# Side-chain swaps in a minibinder for a Bacteroidota cupin domain

The target was a Cupin type-2 domain-containing protein from Bacteroidota.

Target sequence: MNFKDIHTNEKDLETKILFTPNDGKAIAIRLANQAILKEHITTVPAFLICISGETLYEDEQGKSILLKNGDFTSIEPNVKHWLKAISESHLLLLK

Starting binder sequence: SNFNFPFLESNEGVRALIRLLEVAQDALRRMRRKGEISEEAFEYLMRLMKAFIAHFRRILEERQ

Computed backbone of the complex, before any changes:
């Protein structure tokens, strides 16, 4: 099973809700090479997993993590954060 | 159909996702021990991952 097959559009940022058990969401994210998910906040905790590629996670608290295949980070609620794809990336966001 | 995600149509794909979620739970436990995640976020995300795992295990059971 491959995350690359979820998205067929050629936008720089693509998202798709995969499933929604008990009000939670699992969201597949594709970022094209060098694409940016601009800064935002989440009001609930989230967990971000890099399925493939390399994506830089940074936030306003100074956290800076390069996520590669199998890497992950938690996202604290109400903390501004942003992503930059160093290479085309597929990520899974749980929140 | 166009609404189906190919990786969720196979039992192998669903089992792989469950395994990924279980690895994520272990990672959350390590992050909590290291002080890298708040207790509130840890408890929320553990419950969330349990819900996802239960959902996918139920799918596998219904396919049996």

All structures and binding effects were computed, not measured, and may be mistaken.

## Design 1: E9D, L20K

In the starting binder, the initial reference, loop residue E9 had no steady target contact, while L20 in helix 1 lay against target I49. The design came out behind in the prediction. It had no reliable pose, possibly because lysine brought a charge to a hydrophobic contact.

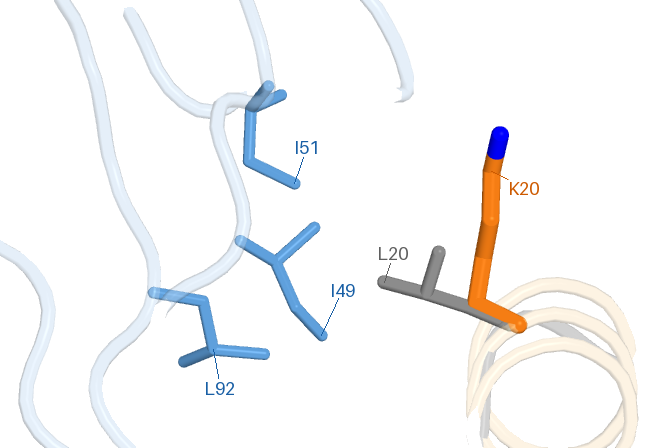
L20K, overlaid on the earlier pose near target I49, I51 and L92, with the old side chain gray, the new one orange and target residues blue. The close-ups each come from a single predicted structure, whose polar contacts are dashed; some don't hold up in repeat predictions, and the text doesn't count them.

## Design 2: E36D, A41Y, F52R

Binder loop residue E36 made no lasting contact. In helix 2, A41 touched target P45, and F52 nestled among target F19, P21, G24, K25, A26 and L94. The prediction put this design behind the reference. No binding mode was resolved; charge in a largely nonpolar pocket or crowding at position 41 could have been responsible.

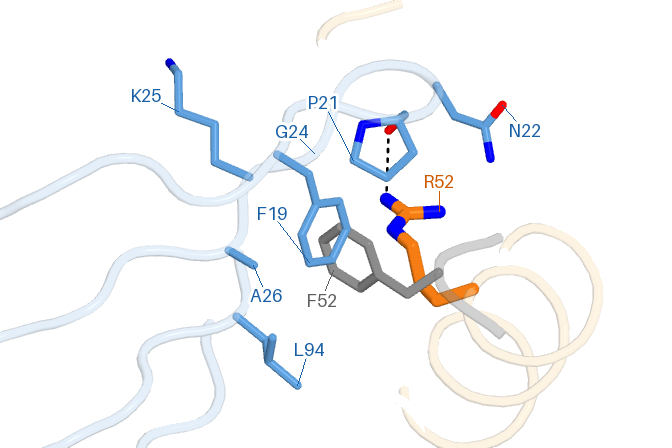
F52R beside target F19, P21, A26 and L94.

## Design 3: L48I, F52L, H55F

Along binder helix 2, L48 met target L94 and K95, F52 occupied its pocket, and H55 touched target P21. This combination also fell behind in the prediction. Its placement was uncertain. All the new side chains were hydrophobic, suggesting that shape mattered too.

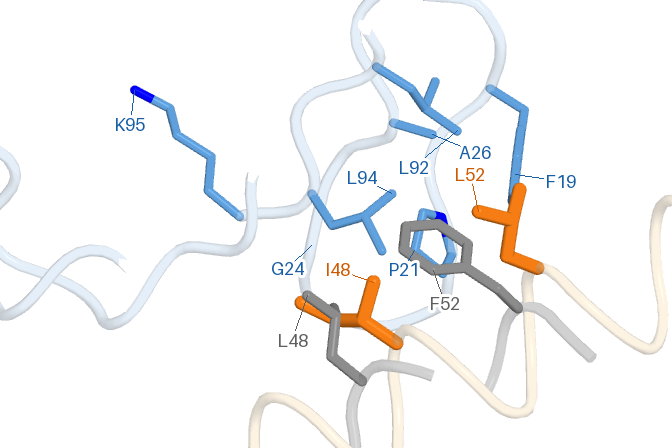
F52L and L48I near target F19, A26, L94 and K95.

## Design 4: L45Q

L45, in binder helix 2, covered target P45, A46 and F47. Glutamine came out behind leucine in the prediction and left no dependable pose. This lone swap suggested that a polar amide was a poor match for the nonpolar patch.

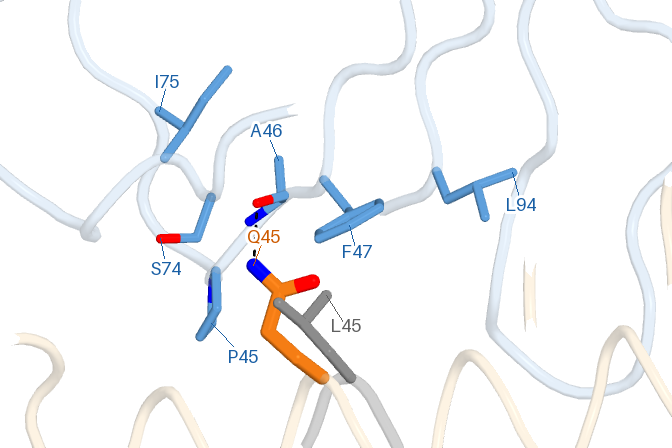
L45Q near target P45, A46 and F47.

## Design 5: F56L

F56, late in binder helix 2, rested on target F19. The design came out far ahead in the prediction and became the reference. L56 still touched target F19, while the hydrogen bonds from binder S38 to target E76 disappeared. The smaller side chain may have seated the helix better, but the contacts alone did not explain the gain.

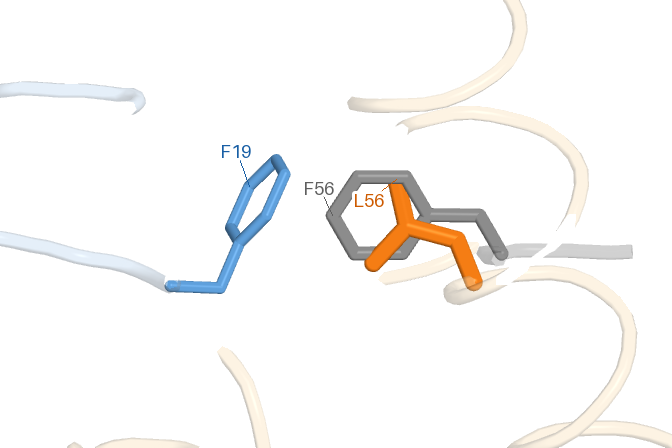
F56L beside target F19.

## Design 6: L45Y, F52M

Binder L45 still covered target P45 to F47, and binder F52 filled the pocket between target F19 and L94. In the prediction, the pair landed far behind the reference. The binder could not be placed reliably. Tyrosine may have been too bulky, or methionine too flexible to substitute for a ring.

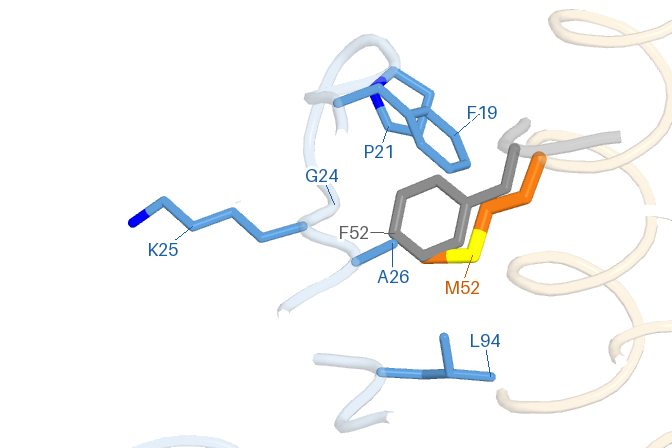
F52M among target F19, P21, A26 and L94.

## Design 7: N4V, F5S, H55F

In the binder's N-terminal loop, N4 had no consistent contact and F5 lay along target K16, I17 and L18. H55, in helix 2, now touched target F19. The design came out ahead in the prediction, and all three swaps were carried forward.

V4 grazed target L18 and F19, and F55 met target F19 and P21. S5 touched target L18 and hydrogen-bonded with it, backbone to backbone. Binder F3 formed a similar bond with target T20, and binder N2 bonded to the backbone of target N22. The loop thus appeared to pair with the edge of a target strand, a plausible source of the gain, although no swap was isolated.

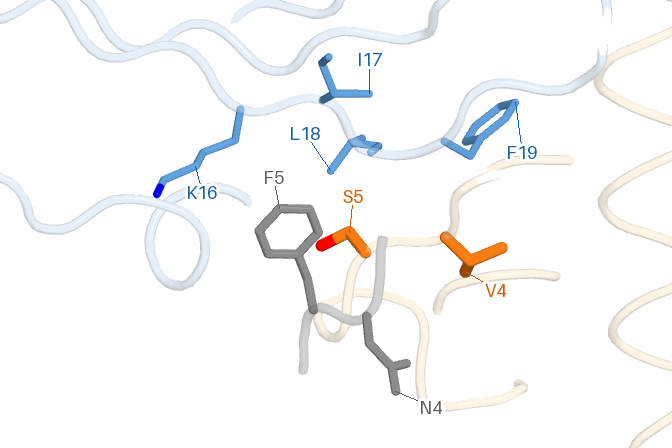
F5S and N4V along target K16, I17, L18 and F19.

## Design 8: V4D, F52V

Binder V4 only brushed target L18 and F19, whereas binder F52 was surrounded by its pocket. The predicted result was far behind the reference. No trustworthy pose emerged. Valine probably underfilled the pocket, and aspartate may also have been unwelcome beside nonpolar residues.

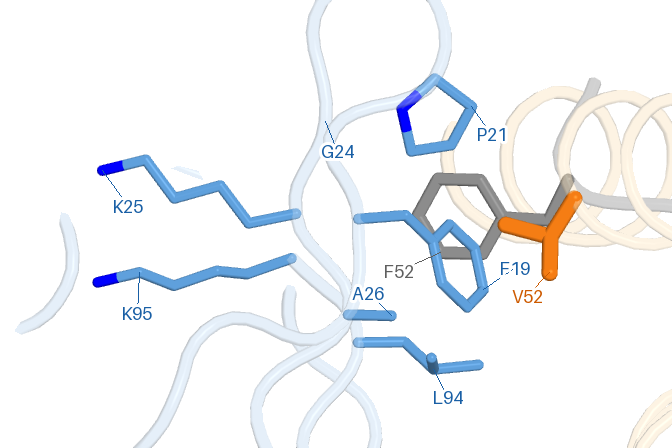
F52V near target F19, P21, G24 and L94.

## Design 9: L45Q, F52V

These swaps replaced the binder's leucine over target P45 to F47 and its ring between target F19 and L94. Together they came out far behind in the prediction. The pose was again unresolved. L45Q had been unfavorable alone, so the contribution of F52V remained unclear.

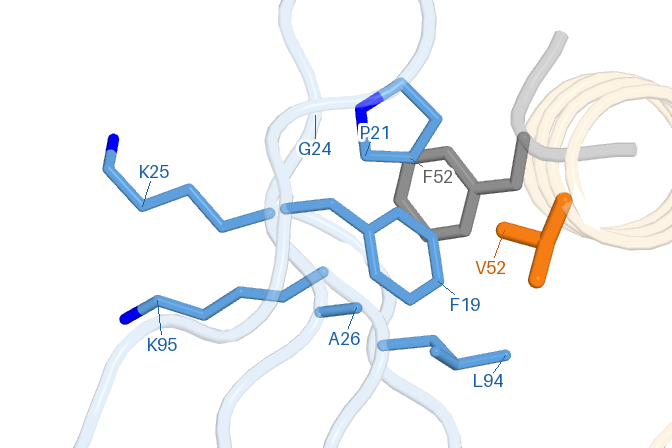
F52V with target F19, K25, A26 and L94.

## Design 10: L20Q, A27G, F52Y

In binder helix 1, L20 touched target I49 and A27 touched target F72; F52 held the pocket from helix 2. The prediction placed the design far behind.

Q20 shifted to target I51, and G27 scarcely reached target F72. Y52 kept the pocket contacts and added hydrogen bonds to the backbone of target K25 and K95, while binder N2 lost its bond to target N22. The new bonds may not have repaid the cost of burying a hydroxyl, or weaker helix 1 packing may have outweighed them.

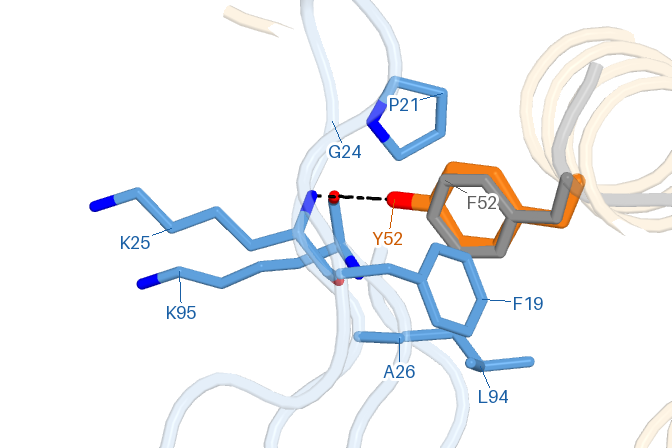
F52Y among target F19, K25, A26, L94 and K95.

## Design 11: F3N, F7M, L21K

Binder F3 lay on target I17 and L18 and bonded with target T20. Binder F7, also in the loop, met target M1, N2, D5 and I6, and L21 in helix 1 touched target L94. This design trailed far behind in the prediction. It lacked a reliable pose, perhaps because it removed aromatic packing and put a charge against target L94.

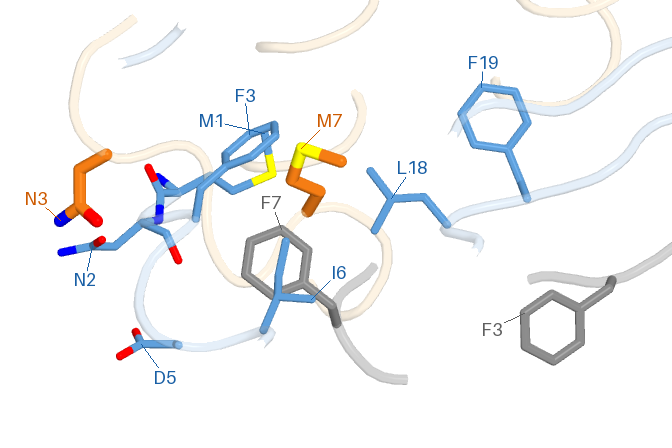
F7M and F3N, overlaid on the earlier pose near target M1, I6, L18 and F19.

## Design 12: F3H, M31H

Binder F3 covered target I17 and L18, and M31 in helix 1 reached target F72 and S74. The histidine pair came out behind in the prediction. H3 retained backbone pairing with target T20 but lost the packing, and H31 touched only target F72. Backbone pairing may therefore have needed support from a larger, more hydrophobic ring.

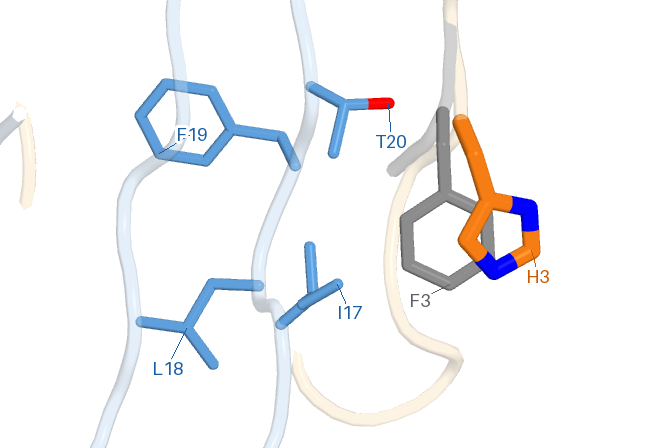
F3H beside target I17, L18 and T20.

## Design 13: S1E, L45I, L56A

The binder's terminal S1 skimmed target T20, L45 covered target P45 to F47, and L56 met target F19. The prediction left this design far behind the reference. No pose was dependable. Isoleucine's branching may have fitted poorly, and alanine may have been too short to reach target F19.

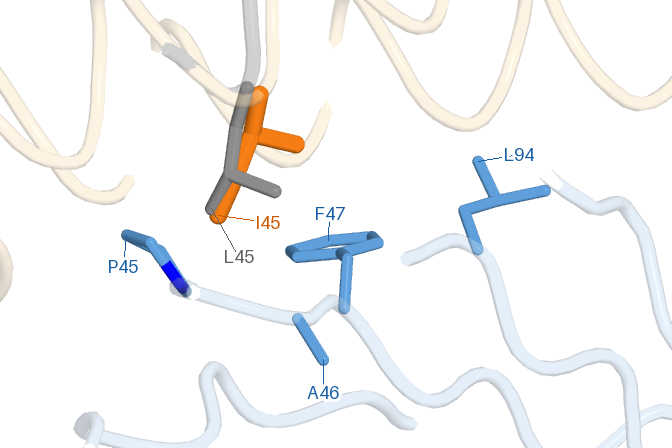
L45I near target P45, A46, F47 and L94.

## Design 14: F3Y, G13N

Binder F3 lay against target I17 and L18 and bonded with target T20, while G13 in helix 1 grazed target M1. This pair came out ahead in the prediction and became the reference.

Y3 preserved the contacts of phenylalanine, and N13 remained marginal. Binder F7 gained contacts with target F3 and L18, and binder A16 with target M1, while binder L8 left target L18. Better seating around the target's N-terminus may have helped, but neither swap could be credited alone.

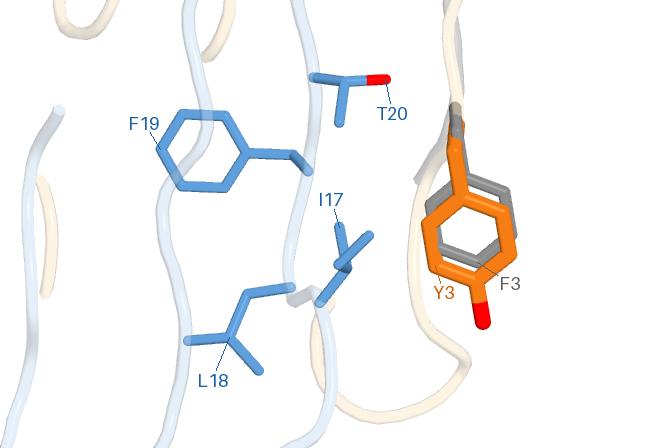
F3Y beside target I17, L18 and T20.

## Design 15: A24G

A24, in binder helix 1, rested on target F47. The design came out about level in the prediction and was not retained. G24 made only slight contact with target F47, while binder I37 settled on target S74 and binder S38 bonded again to target E76. These changes may have offset one another.

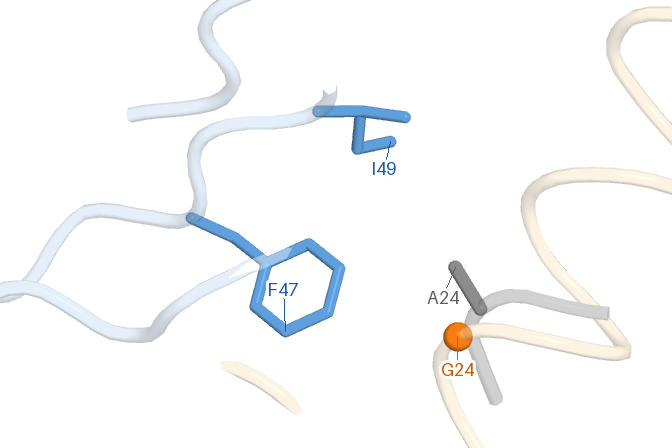
A24G near target F47 and I49.

## Design 16: I37V

I37, in the loop between the binder's helices, lightly touched target S74. The prediction showed essentially no change, and the reference stood. V37 brushed target S74 and E76, consistent with a peripheral position where a methyl group mattered little.

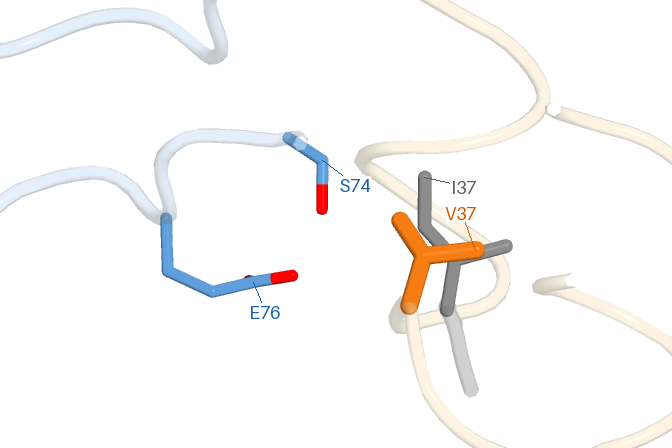
I37V beside target S74 and E76.

## Design 17: L20I, L28N, I37V

Binder L20 and L28, both in helix 1, met target I49 and F47 respectively, and binder I37 skimmed target S74. The design ran roughly even with the reference in the prediction and was not adopted.

I20 moved to target M1, N28 kept target F47, and V37 lay against target S74. Binder M31 also reached target F47, and binder S38 bonded to target E76. Helix 1 apparently accommodated some repacking.

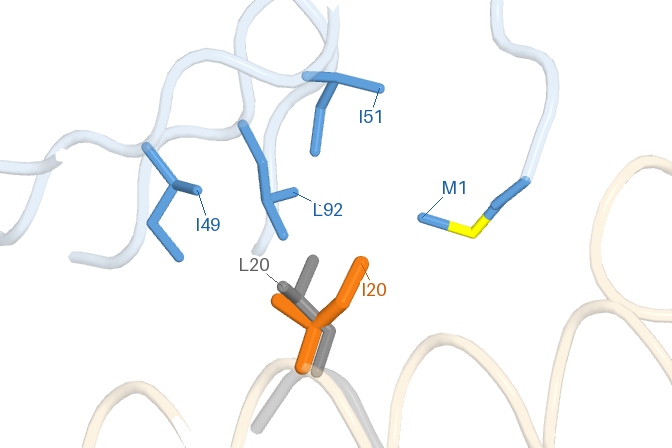
L20I near target M1, I49, I51 and L92.

## Best design and target preferences

Design 14 was the best overall and came out far ahead of the start in the prediction, with a confidently modelled interface. It carried F3Y, N4V, F5S, G13N, H55F and F56L.

Final binder sequence: SNYVSPFLESNENVRALIRLLEVAQDALRRMRRKGEISEEAFEYLMRLMKAFIAFLRRILEERQ

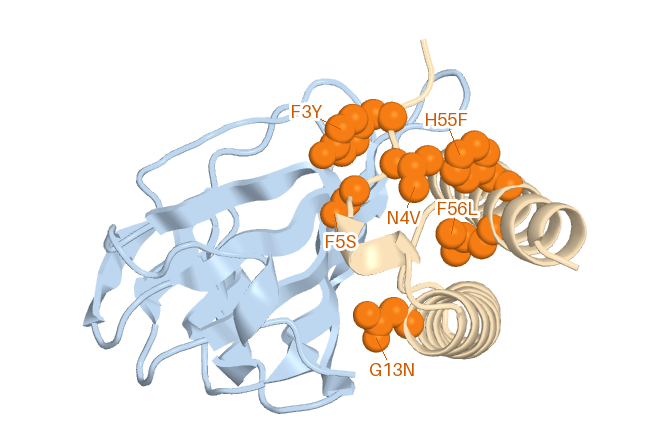
The final complex, with the target pale blue, the binder pale orange and side chains that differ from the start as orange spheres.

The predictions favored a hydrophobic helix 2, with binder L45 over target P45 to F47, F52 between target F19 and L94, and L56 against target F19. Leucine at 56 was the only gain traced to a single swap; F55 beside it arrived in a group. They also favored backbone pairing of binder positions 3 and 5 with target T20 and L18, supported by tyrosine or phenylalanine at 3 and with F7 packed nearby. Helix 1 supplied mostly nonpolar contacts with target F47, I49 and F72, while binder positions 24, 28 and 37 tolerated the swaps tried.

The predictions argued against glutamine at binder position 45. Less directly, since these swaps came in combinations, they disfavored other replacements of L45, every tested replacement of F52, alanine at 56, asparagine or histidine at 3, and charges facing the target's hydrophobic surface.